Target: cupin domain protein from Jeotgalicoccus, sequence MIINPEETIELKNRFDGKGSIFSTSYIKEDDFEGIRKVLEIELEPHASIGYHQHIDEGEIYHIIEGKGEFQDSDGTFKPVSKGDCCVITKGQSHGLVNTEDKPLKIVAIIF

Starting binder: a nanobody, numbered sequentially along the chain, sequence QVQLQESGGGLVQPGGSLRLSCAASGTGANVPLMGWYRQAPGKERELVASILSGDRTSYAESVEGRFTISRDNVKNTLYLQMNSLKPEDTAMYYCRDYISGSWGQGTQVTVSS

Co-folded model of the target and the binder:
Amino acid sequence: MIINPEETIELKNRFDGKGSIFSTSYIKEDDFEGIRKVLEIELEPHASIGYHQHIDEGEIYHIIEGKGEFQDSDGTFKPVSKGDCCVITKGQSHGLVNTEDKPLKIVAIIF
Amino acid sequence: QVQLQESGGGLVQPGGSLRLSCAASGTGANVPLMGWYRQAPGKERELVASILSGDRTSYAESVEGRFTISRDNVKNTLYLQMNSLKPEDTAMYYCRDYISGSWGQGTQVTVSS
């Protein structure tokens, strides 16, 4: 089965972050058991996804282009670049900052 | 909200030195991800130096070896030590907090004989 993306949407100041991100959905809530969402997200230069908590779910950020700073569950920032896979689990928090003047692209998986 | 205030700019002769400061205040004044930028008349704002997680520093090629970015986490102050200044370093210099997206108002550096 090949899945067609939904229309890309712009989200501004996501979770009290900065700037614009562009989200494209591939898998939505209730499409499959065990996977809630699969998204491709582009963070504009210097945009961010603010630090936020996931209550009943985990999330993966897989970095597919660019580099930046991942804010991990302990609140600390860690450098990330293409190929890195960032994970948080139920009850944990995370964020992502694009520190570069180029786009940062990720695949986000909520499970 | 983080507020940023630059200082230390001025008029200096070629080959001279200046030290810029950027004081961070307000909610979340501990600012681990920061950078210095500059904008010369008629040009786009460009990155000069950044300091990121683990005190990892990066420099624009045009300033590497001459400029040093540092910070004092007790004073919540970012610094730019500028040595061997050249006329092409003439610009308005800005600090930026990457988390909040805040900019300072800028401090003018003029390198002229």
């Amino acid at each position: 089965m090949i899945i067609n993306p939904e229309e890309t949407i712009e989200l501004k100041n996501r979770f009290d972050g900065k700037g614009s991100i562009f989200s494209t959905s591939y898998i939505k809530e209730d499409d499959f058991e065990g996977i809630r969402k699969v998204l491709e997200i582009e963070l504009e230069p210097h945009a961010s996804i603010g630090y936020h908590q996931h209550i009943d779910e985990g999330e993966i950020y897989h970095i597919i282009e660019g580099k930046g700073e991942f804010q991990d569950s302990d609140g600390t920032f860690k450098p990330v670049s293409k190929g890195d896979c960032c994970v948080i689990t139920k009850g944990q928090s995370h964020g992502l900052v694009n520190t570069e003047d180029k786009p940062l692209k990720i695949v986000a998986i909520i499970f | 909200q983080v507020q940023l205030q630059e200082s230390g700019g001025g008029l200096v002769q070629p080959g001279g030195s200046l030290r810029l400061s950027c004081a961070a205040s307000g909610t979340g004044a501990n600012v681990p991800l920061m950078g210095w930028y500059r904008q010369a008349p008629g040009k786009e704002r460009e990155l000069v130096a950044s300091i990121l997680s683990g005190d990892r520093t990066s420099y624009a090629e045009s300033v590497e070896g001459r400029f040093t970015i540092s910070r004092d986490n007790v004073k919540n102050t970012l610094y730019l030590q500028m040595n061997s200044l050249k006329p092409e370093d003439t610009a308005m210099y800005y600090c930026r907090d990457y988390i909040s997206g805040s900019w300072g108002q800028g401090t003018q550096v003029t390198v002229s004989s």

Both the structures and the effects on binding described here are computed by a prediction model; none has been measured in a laboratory.

Step 1: glycine in place of Leu52

What happens when the binder's Leu52, in CDR2, gives way to glycine?

Result: Predicted affinity falls sharply, and Leu52 stays. In the parent sequence, Leu52 packs against the target's Thr99. Glycine has no side chain to offer there, which may be why the model can no longer place the binder with confidence.

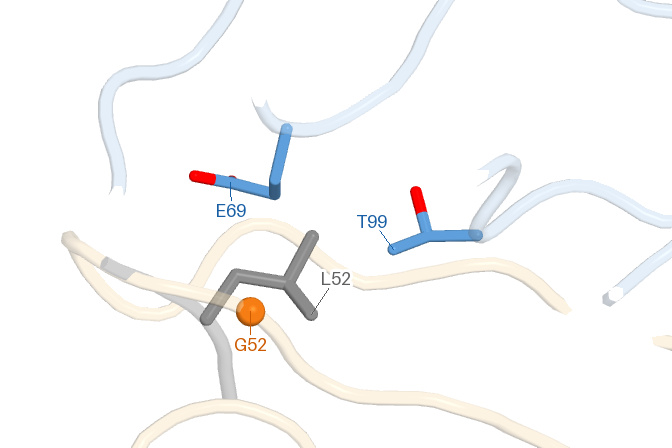
Close-up of glycine in place of Leu52, with the old side chain gray, the new residue orange, and the target's Glu69 and Thr99 blue. Throughout, dashed lines are the polar contacts of just the one model drawn; the text counts only contacts that most of the models share.

Step 2: asparagine in place of Leu52

Would a polar side chain of similar size serve at the same CDR2 position?

Result: The substitution is predicted to impair binding severely, so the parent sequence is unchanged. The contact at stake is again the packing of Leu52 on the target's Thr99, and again no trustworthy pose emerges. Asparagine keeps much of leucine's bulk but is polar, so the position probably needs a greasy side chain as well as a filled space.

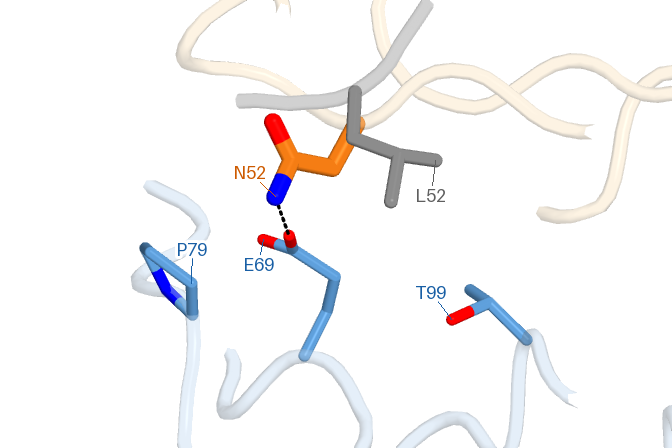
Close-up of asparagine in place of Leu52, with the target's Glu69, Pro79 and Thr99.

Step 3: tyrosine in place of Leu33, tryptophan in place of Gly101

Can two aromatic residues be brought in together, one in CDR1 and one in CDR3?

Result: The pair ranks far lower, and neither substitution is kept. Leu33 packs on the target's Glu69, Phe77 and Val97, while Gly101 only grazes Lys18. With both changed, the model loses its confident placement. Added bulk may be the problem, but this step cannot say at which position.

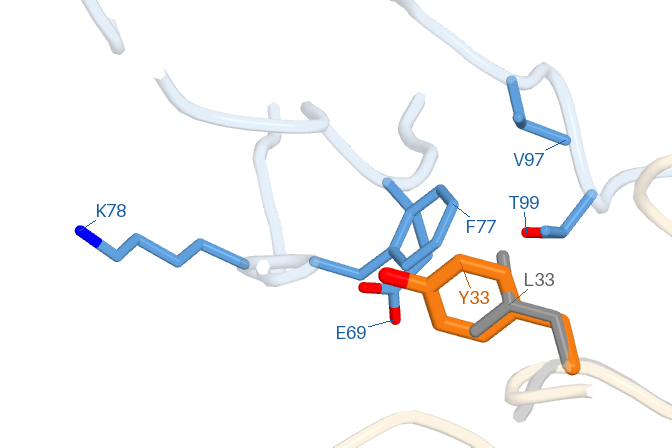
Close-up of tyrosine in place of Leu33, laid onto the earlier design's pose, with the target's Glu69, Phe77, Lys78, Val97 and Thr99.

Step 4: alanine in place of Ser53, glutamine in place of Arg96

What if Ser53 in CDR2 loses its hydroxyl while Arg96 in CDR3 loses its charge?

Result: A large predicted loss follows, and both original residues remain. Ser53 hydrogen-bonds to the target's Glu69 through its backbone and also its side chain, and packs on Phe77. Arg96 hydrogen-bonds to His46 and packs on it. Alanine cannot make the side-chain hydrogen bond, a likely part of the cost, but the two changes are not separated here and the new pose is unreliable.

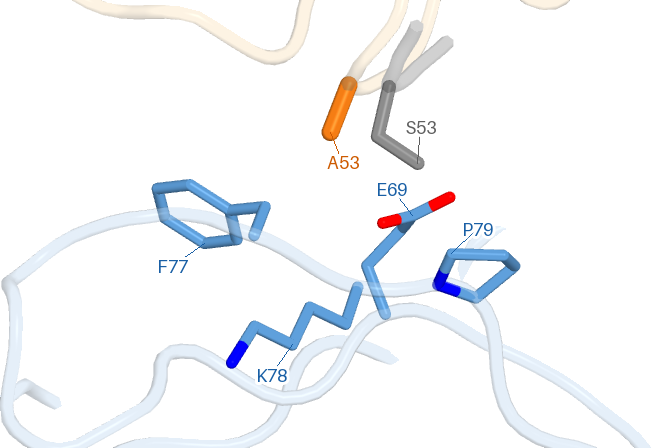
Close-up of alanine in place of Ser53, with the target's Glu69, Phe77, Lys78 and Pro79.

Step 5: glycine in place of Leu33

Does the binder tolerate losing the Leu33 side chain in CDR1?

Result: No; this substitution is predicted to diminish binding greatly, and Leu33 is retained. Its side chain packs on three target residues, Glu69, Phe77 and Val97. Glycine would leave that space empty, a plausible reason why no dependable pose is found.

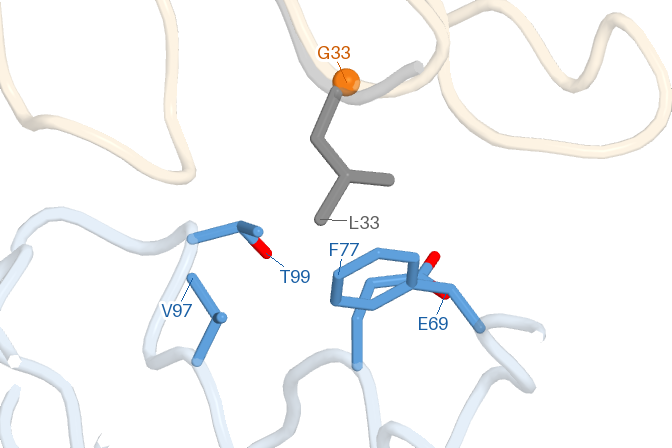
Close-up of glycine in place of Leu33, laid onto the earlier design's pose, with the target's Glu69, Phe77, Val97 and Thr99.

Step 6: isoleucine in place of Leu33

Isoleucine is as greasy as leucine and the same size, but branches differently. Is it an adequate stand-in in CDR1?

Result: It ranks far lower, and the parent sequence keeps Leu33. The packing on the target's Glu69, Phe77 and Val97 cannot be traced in the variant, whose pose is uncertain. Since size and greasiness barely change, side-chain shape may matter, though the contacts do not prove it.

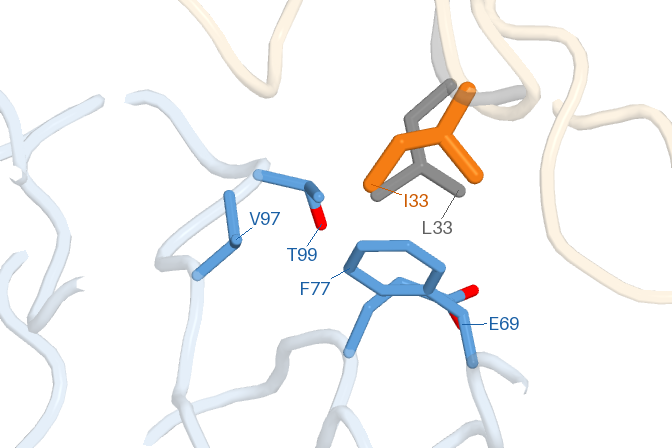
Close-up of isoleucine in place of Leu33, with the target's Glu69, Phe77, Val97 and Thr99.

Step 7: phenylalanine in place of Pro32

Next door in CDR1, how does a large aromatic ring compare with the compact ring of proline?

Result: The substitution is predicted to improve binding, and Phe32 is carried forward. Both residues pack on the target's Phe77, so the list of contacts there does not change. Elsewhere, the backbone hydrogen bond from Ser100 to the target's Lys18 disappears. A larger greasy surface facing Phe77 may outweigh that loss.

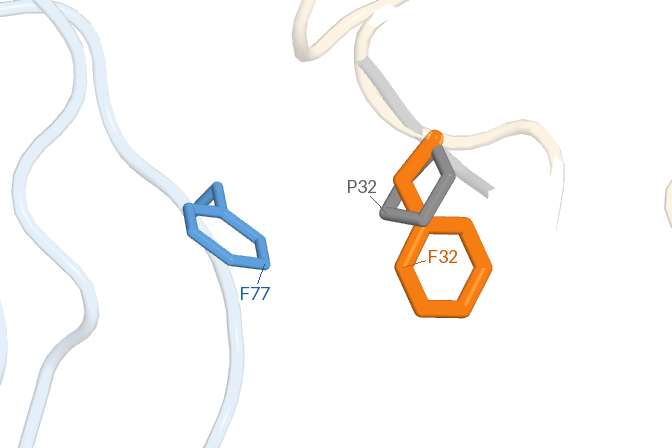
Close-up of phenylalanine in place of Pro32, with the target's Phe77.

Step 8: phenylalanine in place of Arg96

In CDR3, can an uncharged aromatic ring replace the long, positively charged side chain of Arg96?

Result: Predicted affinity rises, and Phe96 joins Phe32 in the parent sequence. Arg96 both hydrogen-bonds to and packs on the target's His46; Phe96 keeps only the packing. In the new pose, however, the binder's framework residue Tyr37 hydrogen-bonds to His46 and Asp101 and packs on His46. Phe32 loses its firm packing on Phe77. The gain plausibly comes from aromatic contact with His46 and the newly engaged Tyr37.

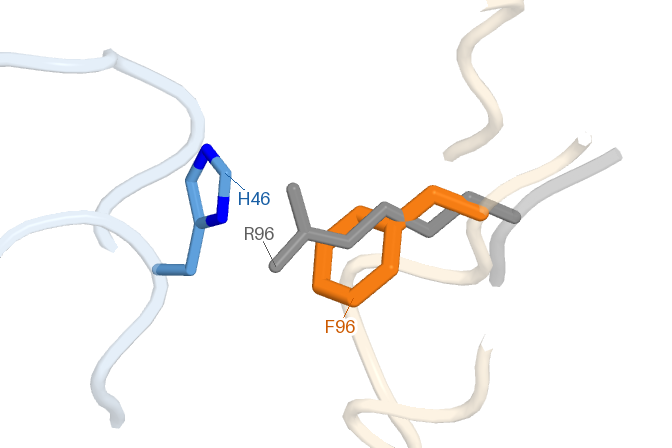
Close-up of phenylalanine in place of Arg96, with the target's His46.

Step 9: glycine in place of Ser53, aspartate in place of Tyr98

What if CDR2 loses the Ser53 side chain while CDR3 trades the Tyr98 ring for a negative charge?

Result: The pair is predicted to impair binding badly, and neither change is kept. Ser53 holds the target's Glu69 by hydrogen bonds and packs on Phe77; Tyr98 packs on His46 and Thr99. Glycine has no hydroxyl and aspartate has no ring, so both sites probably lose something, but their shares cannot be divided. The model offers no reliable new pose.

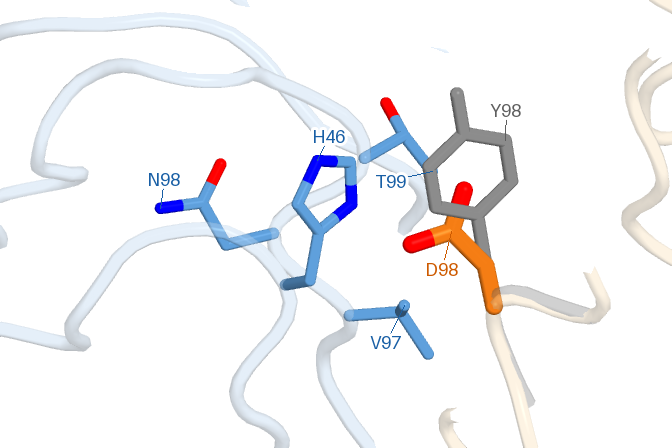
Close-up of aspartate in place of Tyr98, with the target's His46, Val97, Asn98 and Thr99.

Step 10: glutamate in place of Gly101

Gly101, in CDR3, lies near the target's positively charged Lys18. Does a negative side chain help?

Result: Despite the opposite charges, the variant ranks far lower, and Gly101 stays. Glycine makes only slight contact with Lys18, whereas Glu101 packs on both Lys18 and His46. Meanwhile, Tyr37 no longer packs on His46. The longer side chain may disturb that neighboring contact, but the contacts alone do not account for so large a drop.

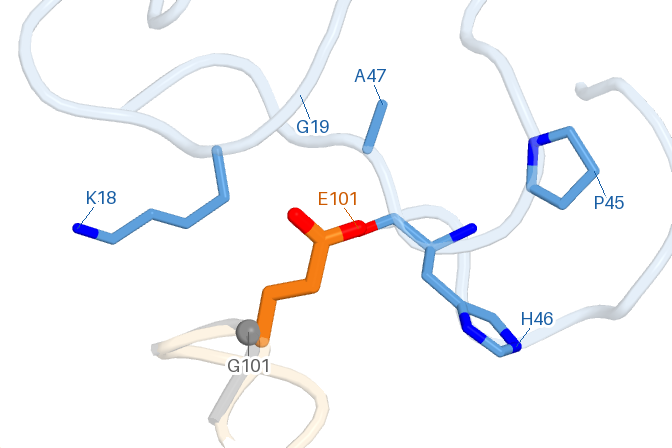
Close-up of glutamate in place of Gly101, with the target's Lys18, Gly19, Pro45, His46 and Ala47.

Step 11: aspartate in place of Ser53

Aspartate is only a little larger than serine, but carries a negative charge. Does CDR2 accept it?

Result: There is a large predicted loss, and Ser53 remains. Both of serine's hydrogen bonds to the target's Glu69 vanish. Asp53 still packs on Phe77, and its side chain hydrogen-bonds to Phe77's backbone instead. Tyr37 also loses its hydrogen bond to Asp101, and Leu52 its packing on Thr99. Repulsion between the two acids, Asp53 and Glu69, is a likely contributor.

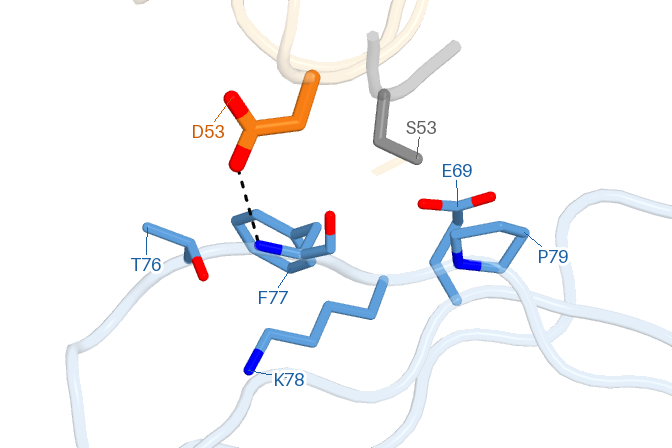
Close-up of aspartate in place of Ser53, with the target's Glu69, Thr76, Phe77, Lys78 and Pro79.

Step 12: leucine in place of Phe32, alanine in place of Gly101

What do a smaller greasy residue in CDR1 and one extra methyl group in CDR3 do together?

Result: The pair ranks higher, and both substitutions enter the parent sequence alongside Phe96. Phe32 was scarcely in contact with the target's Phe77, while Leu32 packs on it. Gly101 made only slight contact with Lys18; Ala101 packs there. Better-filled contacts at both sites may explain the predicted gain, but the step does not show how much each contributes.

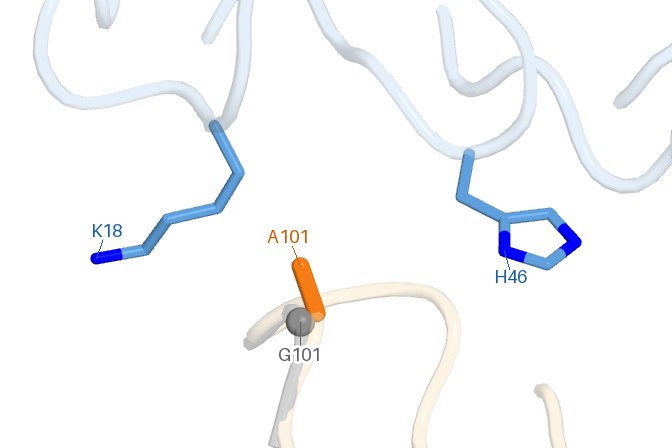
Close-up of alanine in place of Gly101, with the target's Lys18 and His46.

Step 13: phenylalanine in place of Leu33

With the new parent sequence in place, can the CDR1 residue Leu33 become a larger aromatic?

Result: Predicted affinity drops steeply, and Leu33 is kept. Leucine's packing on the target's Glu69, Phe77 and Val97 is not reproduced in any pose the model trusts. Phenylalanine is greasy too, so excess size or a poor fit is the likelier trouble.

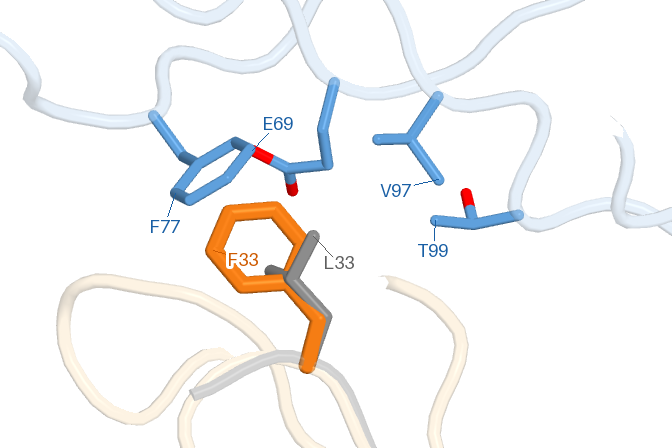
Close-up of phenylalanine in place of Leu33, laid onto the earlier design's pose, with the target's Glu69, Phe77, Val97 and Thr99.

Step 14: tyrosine in place of Leu33, valine in place of Phe96

Does a ring in CDR1 work if the CDR3 ring is exchanged for a small greasy side chain?

Result: This combination is predicted to diminish binding greatly, so Leu33 and Phe96 both stay. Leu33 packs on the target's Glu69, Phe77 and Val97, and Phe96 on His46. Valine has no aromatic ring to set against His46, and tyrosine is bulkier than leucine. Either could hurt, but the joint test and uncertain pose leave the balance open.

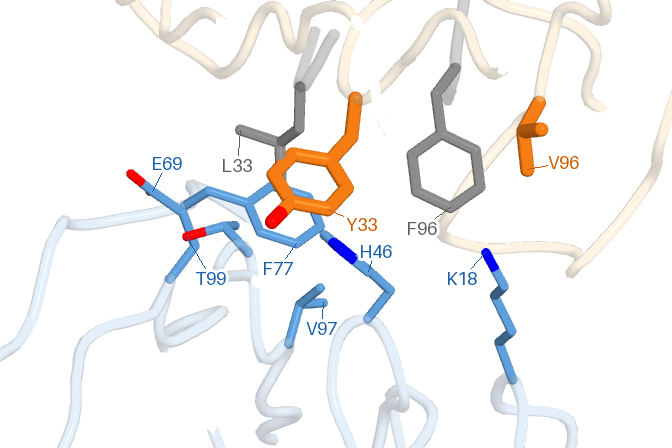
Close-up of tyrosine in place of Leu33 and valine in place of Phe96, with the target's Lys18, His46, Glu69, Phe77, Val97 and Thr99.

Step 15: phenylalanine in place of Leu52

If CDR2 favors a greasy residue at position 52, is a bigger one better?

Result: The variant ranks lower, by a clear but not extreme margin, and Leu52 remains. Both leucine and phenylalanine pack on the target's Thr99, so the listed contacts do not explain the decline. The larger ring may simply fit less well.

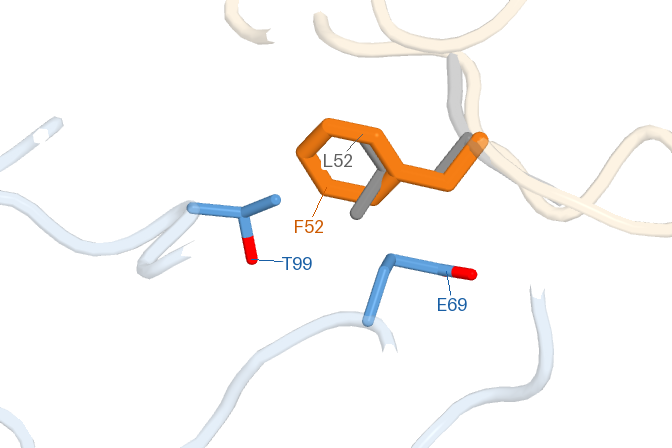
Close-up of phenylalanine in place of Leu52, with the target's Glu69 and Thr99.

Step 16: serine in place of Ile99

How much does the greasy side chain of Ile99, in CDR3, matter?

Result: Serine brings a plain predicted loss, and Ile99 is retained. Isoleucine packs on the target's Phe77; Ser99 loses this and makes only faint contact with Lys18 and Ser48. A small polar side chain is probably a poor partner for the Phe77 ring.

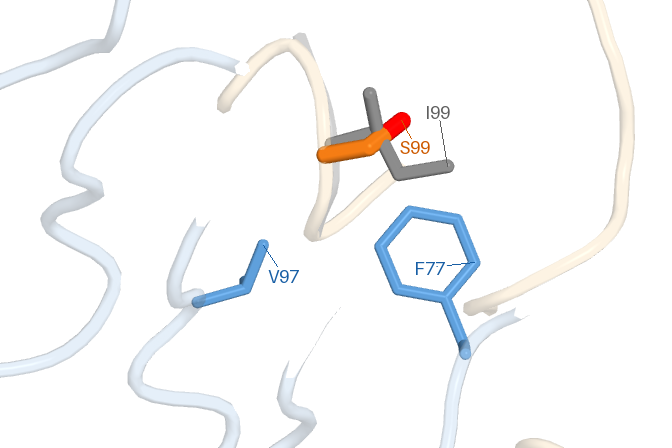
Close-up of serine in place of Ile99, with the target's Phe77 and Val97.

Step 17: arginine in place of Ser53

Glu69 of the target is negative. Would a positive side chain at CDR2 position 53 suit it better than serine?

Result: The substitution is predicted to impair binding severely, and Ser53 stays. Serine's two hydrogen bonds to Glu69 and its packing on Phe77 have no dependable replacement, as the pose is not confident. Opposite charge is evidently not enough in the model; arginine's much greater size may be the obstacle.

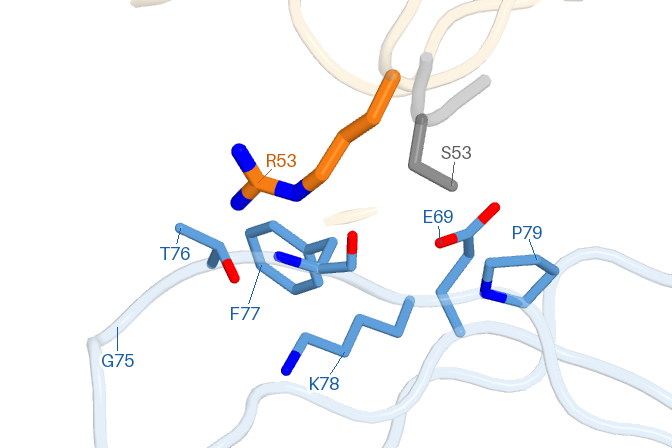
Close-up of arginine in place of Ser53, laid onto the earlier design's pose, with the target's Glu69, Gly75, Thr76, Phe77, Lys78 and Pro79.

Step 18: tyrosine in place of Phe96

What does adding a hydroxyl to the CDR3 ring at position 96 achieve?

Result: Predicted affinity is essentially unchanged, and the parent sequence keeps Phe96. Both rings pack on the target's His46, and Tyr96 adds a hydrogen bond to it. That extra bond brings no visible benefit, perhaps because the shared aromatic packing does most of the work.

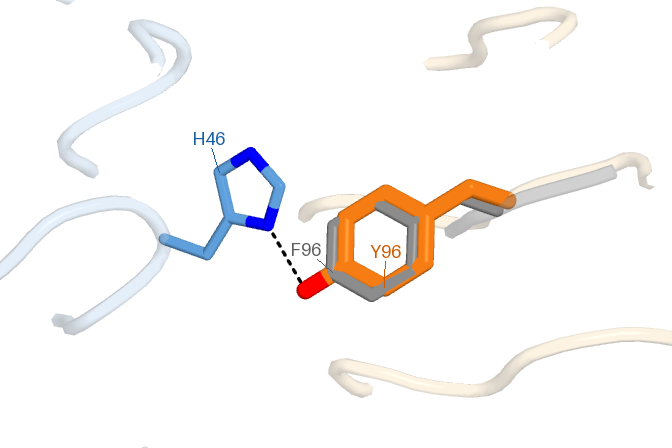
Close-up of tyrosine in place of Phe96, with the target's His46.

Step 19: glutamine in place of Ser53, tyrosine in place of Ala101

Can a longer polar residue in CDR2 and a large ring in CDR3 extend the binder's reach?

Result: Together they rank far lower, and neither is kept. Gln53 still packs on the target's Phe77 and its side chain hydrogen-bonds to Phe77's backbone, but serine's bonds to Glu69 are gone. Tyr101 packs on Lys18 and His46, where Ala101 touches only Lys18. Leu52 shifts its packing from Thr99 to Glu69. Losing the Glu69 hydrogen bonds probably hurts, though the two changes are not separated.

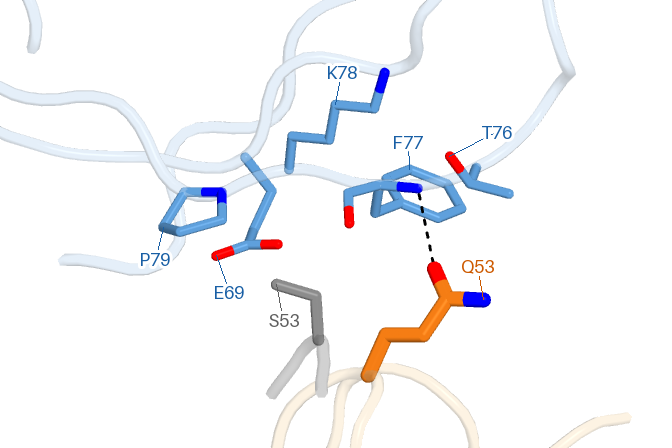
Close-up of glutamine in place of Ser53, with the target's Glu69, Thr76, Phe77, Lys78 and Pro79.

The best design overall is the parent sequence as it stands after step 12, with Leu32, Phe96 and Ala101. It ranks far higher than the starting binder in the predictions: QVQLQESGGGLVQPGGSLRLSCAASGTGANVLLMGWYRQAPGKERELVASILSGDRTSYAESVEGRFTISRDNVKNTLYLQMNSLKPEDTAMYYCFDYISASWGQGTQVTVSS

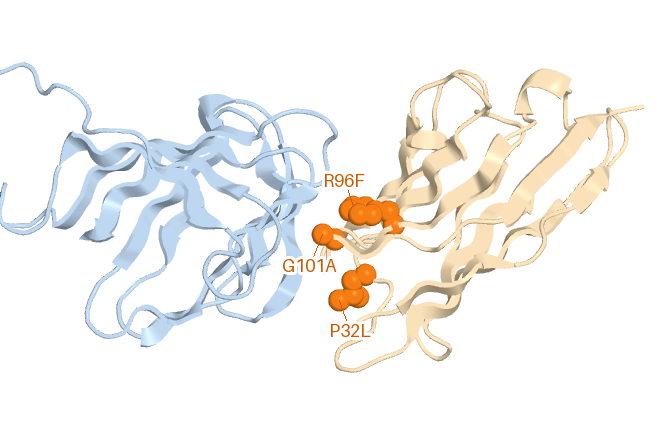
The whole final complex, with the target pale blue, the binder pale orange, and the side chains that differ from the start shown as orange spheres.

What this target wants from a binder

The predictions favor a greasy surface over the target's Phe77, flanked by precise polar contacts with Glu69. Leu33 is the most exacting position: glycine, isoleucine and phenylalanine each fail badly there on their own, and tyrosine fares no better in two combinations. Leucine's particular size and shape seem to suit the site. At position 32, phenylalanine improves on proline, and leucine is part of a later gain shared with Ala101. Ile99 should stay greasy, since serine loses the contact with Phe77.

Near Glu69, the model favors a small serine at position 53, hydrogen-bonded through both backbone and side chain. Aspartate and arginine each do much worse, so neither charge is welcome; alanine, glycine and glutamine also appear in failed designs, but only alongside other changes. Arg56 forms a salt bridge with Glu69 and packs on Pro79. It is never varied, so its importance is an expectation.

Against His46, an aromatic residue at position 96 is favored, with phenylalanine and tyrosine about equal. Tyr37 supports it, contacting His46 and Asp101. Tyr98 packs on His46 and Thr99, but was changed only in a pair. Leu52 should remain a medium-sized greasy residue facing Thr99: glycine and asparagine cost a great deal, phenylalanine less.

Beside Lys18, position 101 seems to favor something small. Alanine belongs to an improved pair, while glutamate alone is strongly disfavored, and tryptophan and tyrosine appear only in failed pairs. The broad caution is against adding bulk or charge merely because a target residue seems to invite it: in these predictions, new contacts often fail to repay the ones they disturb.